The target is a putative restriction endonuclease domain-containing protein from Cyanobacteriota.

Target sequence: MFSIEEKSLSFEEYLNYDNGDDFSYELVEGKLELMNPPTLLHLLISKFLEEIFGQQIKADNLSLVCLQGAGIRTGVNKSRIPDLAIFPLSILQSQLDRSAVFETPPQLVVEIVSPESRKRDYRYKRSEYAALGIPEYWIIDPQNQIITILQWDEGLYEERVFQGKEMIISQQFSKLTLTVEQIFNQPLQ

Starting binder sequence: MSDFDNSPEAKEKRRRGTLAYIDIYKDELADGVTAKQLLEFLELLGNDAPEFKQVKAWLKERL

Predicted structure:
């Protein structure tokens, strides 16, 4: 007697997954993990940053695009959906009617964390994104009012923590003028 | 300009990075992903960092 266990999805099965609900899932070790609904503050910060990045991309005539909710393949059977990801504009040559889950890594990723996800975002996703060679990773922590920016350097992330009225320093957006205080307060206005 | 840092602290940081990468791929191996699939995935990424050379060697031992 044999048994068939369908506990895990391949990456290809994940790309085609549709169980008829409207929820979003990450693929972790071949298993679907339901993404928690964001708080209003989470949505407002994400929207604000997407607008700021879009403005900077246009102002500097960069061949980049900022996407919300795009998936990133982080392993053979792993996929993450960061709050924001900034890709080379060349991804627009992709098949536009397919799931937006990319195997070409972005140049910058933003995660806005909650107390429940903090350990995952500071430790596990950090390693996954470093392994992809993603040059810059932002961890935004509204509860603690800090922003951690990780810069990829020869396979490792070097981190800097910003808070208060400090101006963040981004290598991907060297002309960006943005303080931590602005990120947490301006979305509320 | 990137700084070349060969201090004991920088070396330990790179060692921890290698172990973290291995931990990620151990989890995939435990889920039934083969070492060959992982090597092909790493080739797709094109990451030539020294940490990945050690990870690839570790995977090749498991082919």
């Amino acid at each position: 007697m044999f048994s068939i266990e369908e506990k895990s999805l391949s990456f290809e099965e994940y790309l085609n997954y549709d169980n008829g609900d409207d929820f979003s899932y990450e693929l972790v070790e071949g298993k679907l993990e339901l993404m928690n609904p964001p708080t209003l503050l989470h949505l407002l910060i994400s929207k604000f940053l997407e607008e700021i990045f879009g403005q900077q991309i246009k102002a500097d005539n960069l061949s980049l695009v900022c996407l919300q909710g795009a998936g990133i393949r982080t392993g053979v059977n792993k996929s993450r959906i960061p709050d924001l990801a900034i890709f080379p504009l060349s991804i627009l040559q992709s098949q536009l009617d397919r799931s937006a889950v990319f195997e070409t890594p972005p140049q910058l990723v933003v995660e806005i964390v909650s107390p429940e996800s903090r350990k995952r975002d500071y430790r596990y996703k950090r390693s996954e994104y470093a392994a992809l060679g993603i040059p810059e990773y932002w961890i935004i922590d509204p509860q603690n009012q800090i922003i951690t920016i990780l810069q990829w350097d020869e396979g490792l992330y070097e981190e800097r923590v910003f808070q208060g009225k400090e101006m963040i320093i981004s290598q991907q957006f060297s002309k960006l003028t943005l303080t931590v205080e602005q990120i947490f307060n301006q979305p509320l206005q | 300009m990137s700084d070349f840092d060969n201090s004991p602290e920088a070396k330990e940081k790179r060692r921890r990075g290698t172990l973290a990468y291995i931990d990620i791929y151990k989890d995939e191996l435990a889920d039934g992903v083969t070492a060959k699939q992982l090597l092909e995935f790493l080739e797709l990424l094109g990451n030539d960092a020294p940490e990945f050379k050690q990870v690839k060697a570790w995977l090749k031992e498991r082919l």

Every structure and binding effect described here is computed, and none has been measured.

## E28A+V33A

How is predicted binding affected by E28A+V33A? Negatively. In the starting design, our first template, the binder's E28 lies against target G75, V76 and K78 and hydrogen bonds to the backbone of V76 and N77. Binder V33, in a loop, also touches V76. Alanine side chains offer less surface and no hydrogen bonds, and this candidate cannot be placed reliably on the target. Either swap, or both, could be responsible.

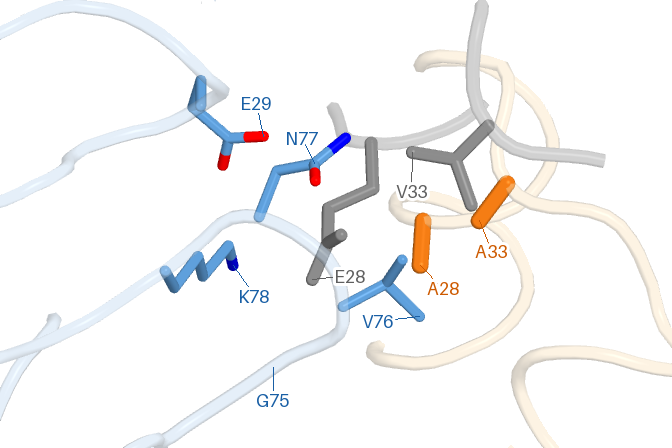
E28A+V33A near target E29 and G75 to K78, with old side chains gray, new ones orange and target residues blue. Throughout, dashed lines are the polar contacts of just the one model drawn; the text follows the consensus of the predictions, so the two can differ.

## E28M

Does E28M alone improve predicted binding? No, it makes binding worse, again without a dependable binding position. Methionine roughly preserves glutamate's reach from the first helix, but lacks the carboxylate that accepts hydrogen bonds from the target backbone. Length alone seems insufficient here.

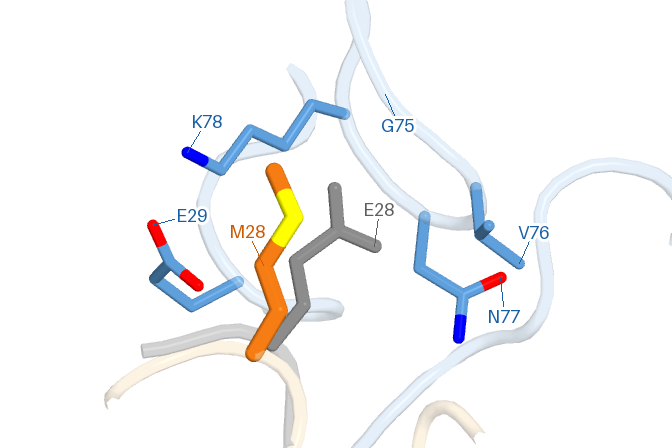
E28M, laid onto the template's pose, near target E29 and G75 to K78.

## F41R

Up, down or flat: predicted binding after F41R? Flat. F41, on the binder's second helix, covers target R73 to V76 and L132. Arginine instead forms a salt bridge with target E29, while sitting close to the like charge of K78. The binder shifts: its Y21 leaves target A130 and A131 for S127, and its D23 pairs with target R123. Gains and losses may cancel, and the template keeps F41.

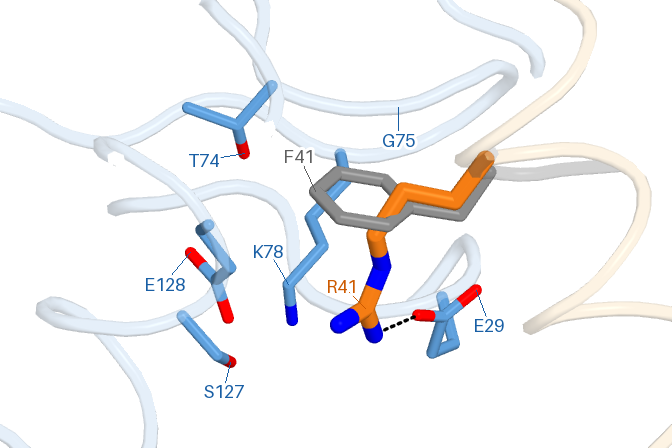
F41R, with the old binder laid onto the new pose, near target E29, T74, G75, K78, S127 and E128.

## D31R

Does D31R confer better recognition of the target in the model? No, recognition is essentially unaffected. D31, on the binder's first helix, puts one acid against another, target E29. Arginine turns that contact into a salt bridge. Meanwhile, binder E28 pairs with target K78 but loses its hold on G75 and V76, which may offset the benefit. The swap is not kept.

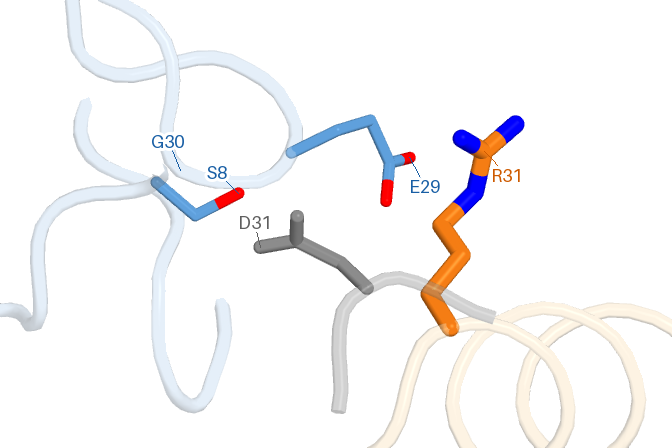
D31R beside target S8, E29 and G30.

## G17V+Q37F

What does G17V+Q37F do to predicted binding? It weakens it. G17, on the binder's first helix, only grazes target L156, while Q37, on the second, rests against target V76. Larger nonpolar groups could suit such neighbors, but they also need room. No trustworthy arrangement of the complex emerges, so crowding is only a guess, and neither swap can be singled out.

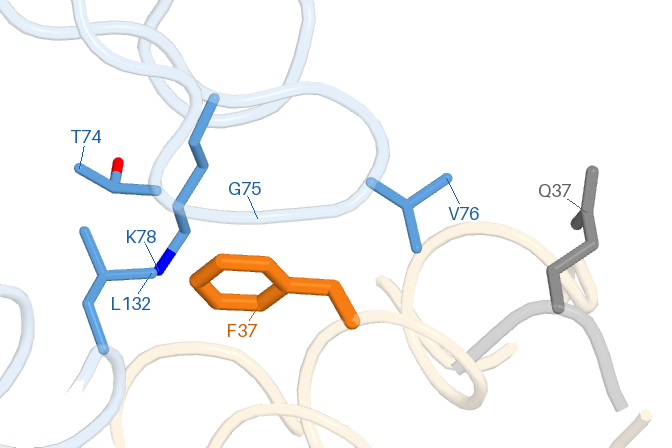
Q37F, laid onto the template's pose, near target T74, G75, V76, K78 and L132.

## N47W

Is N47W expected to improve binding? No, it is roughly neutral, with some doubt because the candidate's position on the target is uncertain. N47 sits in a binder loop, just brushing target G133 and W152. We cannot tell whether the large tryptophan ring finds a partner there, and the template stays as it is.

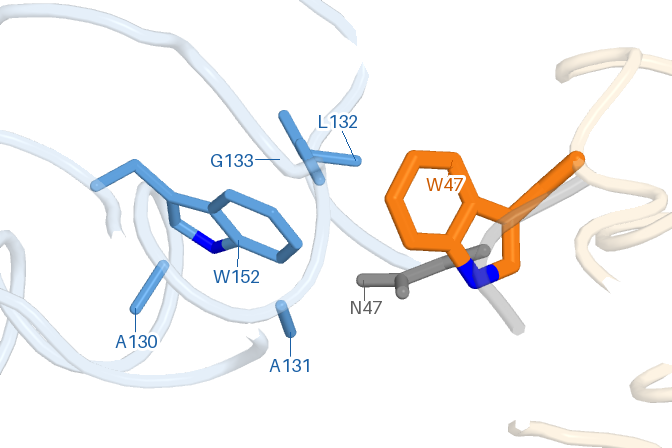
N47W near target A130 to G133 and W152.

## D31N

Does predicted binding go up, go down or stay flat after D31N? It goes up. Asparagine keeps aspartate's size and its contact with target E29, but drops the negative charge and can donate a hydrogen bond. Relief of repulsion is plausible, though arginine also removed the acid and brought no gain, so a compact side chain may matter too. The only contact lost is between binder L44 and target E103. D31N joins the template.

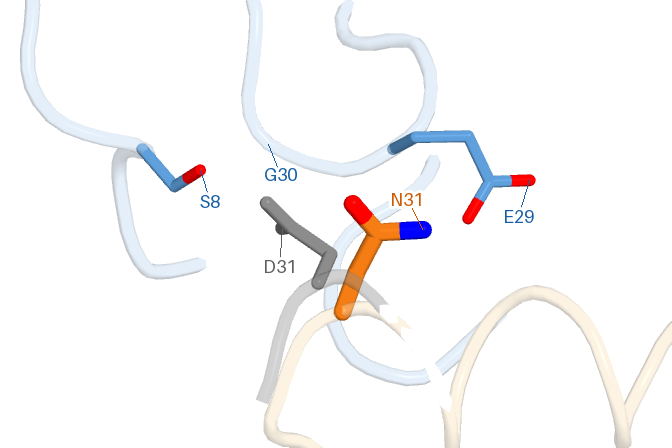
D31N beside target S8, E29 and G30.

## Y21F

Does Y21F improve predicted recognition of the target? Yes, recognition improves. In the template, Y21 on the binder's first helix lies against target A130, A131 and G155 and hydrogen bonds to the backbone of A130 and G155. Phenylalanine gives up those bonds, keeps all three neighbors and adds target W152. Binder K13 and R14 also gain contacts around target E154, while binder E28 loosens at target V76 and N77.

A partly buried hydroxyl must repay the cost of leaving water, and this largely nonpolar patch may be better served by a plain ring. Y21F is carried forward.

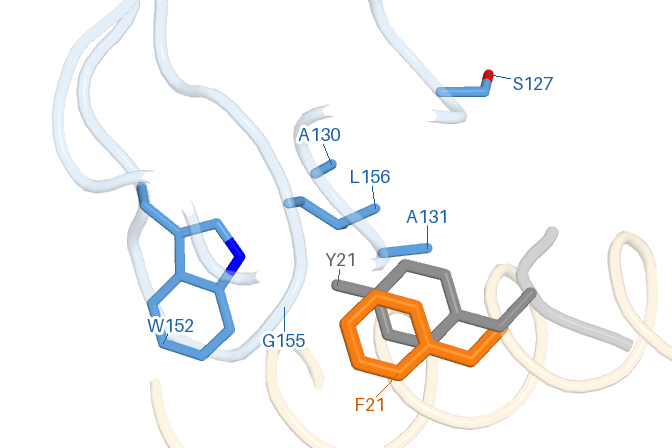
Y21F among target S127, A130, A131, W152, G155 and L156.

## E28W

How does predicted binding respond to E28W? Very negatively. The template's E28 sits near the like charge of target E29, but it hydrogen bonds to the target backbone at V76 and touches K78. Tryptophan removes both the repulsion and the carboxylate, and no reliable binding position is found. As with methionine, nonpolar surface appears a poor substitute for the acid.

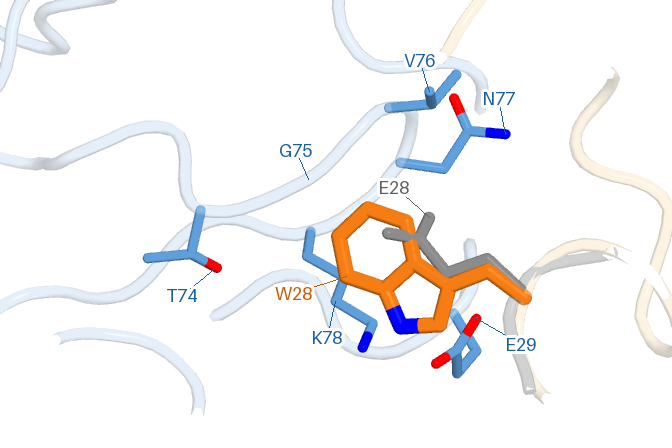
E28W, laid onto the template's pose, near target E29 and T74 to K78.

## G46N+E51Q

Does G46N+E51Q strengthen predicted binding? Yes. Binder position 46, in a loop, has no lasting target contact before or after. E51, on the third helix, lies against target E154 and G155, putting two negative charges close together. Glutamine keeps those neighbors and hydrogen bonds to both the side chain and backbone of E154. Elsewhere, binder L44 regains target E103, and binder F52 loses target W152.

Trading repulsion for hydrogen bonds is an appealing explanation, but neither swap is tried alone, so the credit belongs to the pair. Both enter the template.

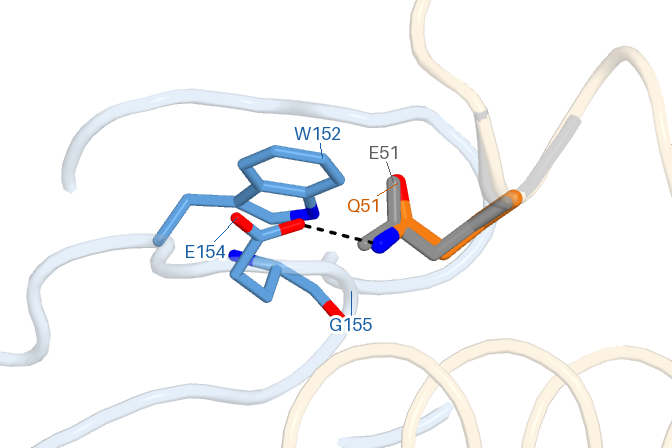
E51Q beside target W152, E154 and G155.

## I24S+L45S

Where does predicted binding go after I24S+L45S: up, down or nowhere? Far down. Binder I24, on the first helix, rests on target S127, and L45, on the second, meets target P105 and L132. With serines in their place, position 24 makes a backbone hydrogen bond with target K78, while position 45 loses L132 and scarcely reaches P105. Binder F21 also slips off target A130 and G155. Despite a few new contacts elsewhere, losing nonpolar bulk probably undermines the fit, though each swap's share is unknown.

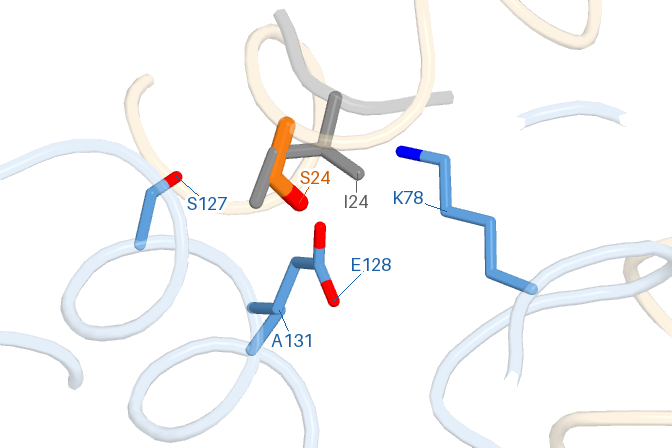
I24S near target K78, S127, E128 and A131.

## E28K

Does the model show better recognition with E28K? No, recognition worsens. Lysine makes a salt bridge with target E29, but gives up glutamate's bond to the V76 backbone and brings a positive charge close to target K78. Binder N31 also loses its hydrogen bond to E29, and binder I24 and L38 part from target S127 and V76. The new salt bridge apparently cannot cover these costs.

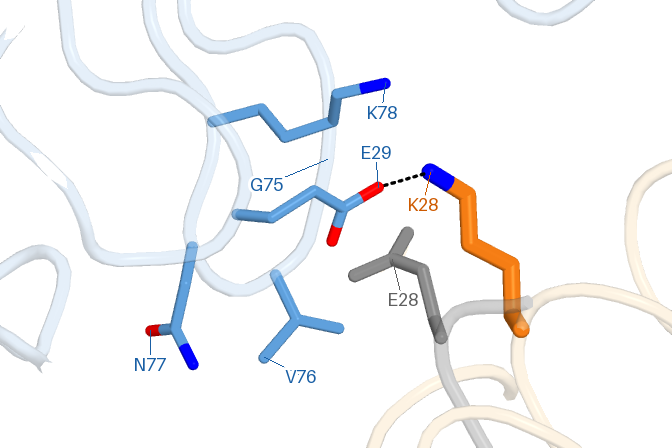
E28K near target E29 and G75 to K78.

## E28D

How is computed binding affected by E28D? It isn't, really. The shorter aspartate loses the bond to the target's V76 backbone but forms a salt bridge with target K78. Among the replacements tried here, only this one retains the acid and only this one holds its ground, suggesting that the carboxylate matters more than exact length. The template keeps E28.

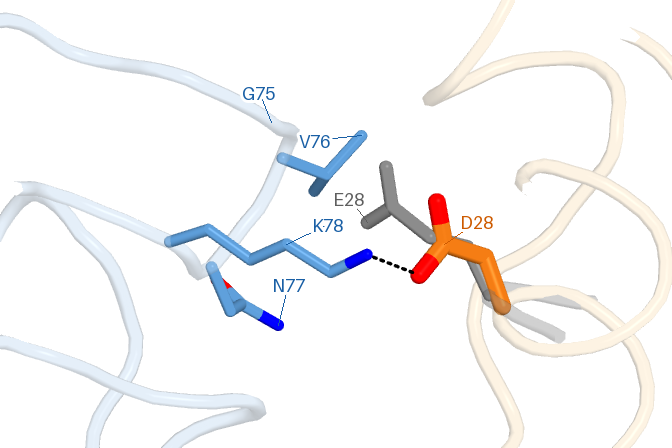
E28D near target G75 to K78.

## Q51K

Does Q51K improve predicted binding? No, it makes binding much worse. Lysine stays against target E154 and G155, reaches W152 and replaces glutamine's two hydrogen bonds with a salt bridge to E154. Binder R14, however, loses its own salt bridge to that residue, and binder E28 loses its bond to the target's V76 backbone while pairing with K78. Lysine may merely take over an acid that already has a partner, though the contacts do not fully explain so large a drop.

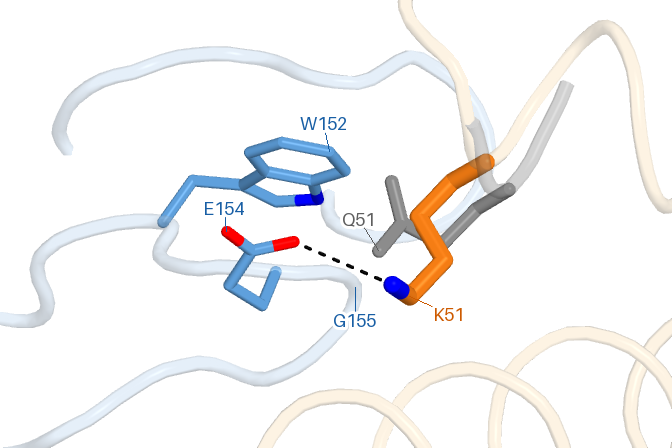
Q51K beside target W152, E154 and G155.

## Q51R

Up, down or flat: computed binding with Q51R? Down, by a lot. Arginine loses glutamine's hydrogen bonds to target E154 and makes only glancing contact with G155. Binder F21 leaves target A130 and G155, and binder L44 leaves target E103, although binder E28 gains contacts at target G75 to N77. Both long, positive side chains thus fare poorly, suggesting that glutamine's size and hydrogen bonding suit this spot better than charge complementarity does.

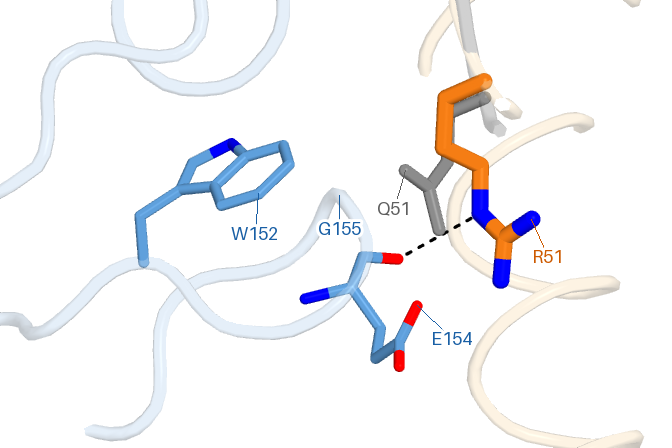
Q51R beside target W152, E154 and G155.

## What this target wants

The best design carries Y21F+D31N+G46N+E51Q. It is predicted to bind far better than the starting design, with a confidently modelled interface.

Final binder sequence: MSDFDNSPEAKEKRRRGTLAFIDIYKDELANGVTAKQLLEFLELLNNDAPQFKQVKAWLKERL

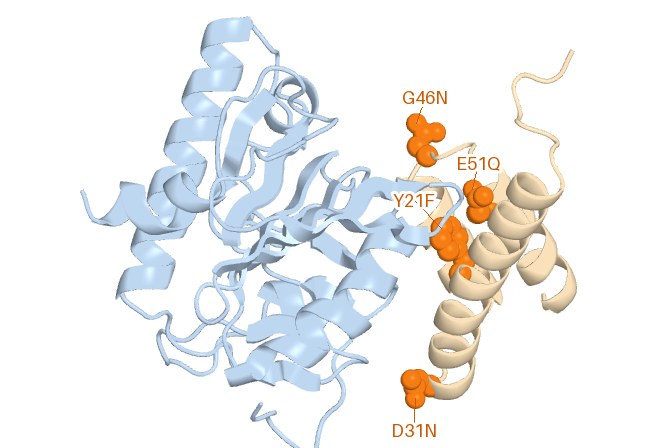
The whole final complex, with the target pale blue, the binder pale orange and side chains that differ from the start as orange spheres.

The predictions favor a nonpolar center, with binder F21, I24, F41, L45 and F52 covering the target from S127 to G133 and nearby residues. Phenylalanine is preferred to tyrosine at 21, and shrinking I24 and L45 together to serine is costly, while arginine is tolerated at 41 with a shifted pose. Binder V33, Q37 and L38 surround target V76, and binder K13 and R14 pair with target D153, E154 and E158, though none of these is changed on its own.

Around that center, the predictions favor an acid at binder position 28, facing target V76 and K78, and neutral amides facing the target's acids: N31 at E29 and Q51 at E154. They argue against methionine, tryptophan or lysine at 28, and against lysine or arginine at 51. Above all, they discourage adding a positive charge simply because a target acid is nearby, since none of those swaps improves predicted binding.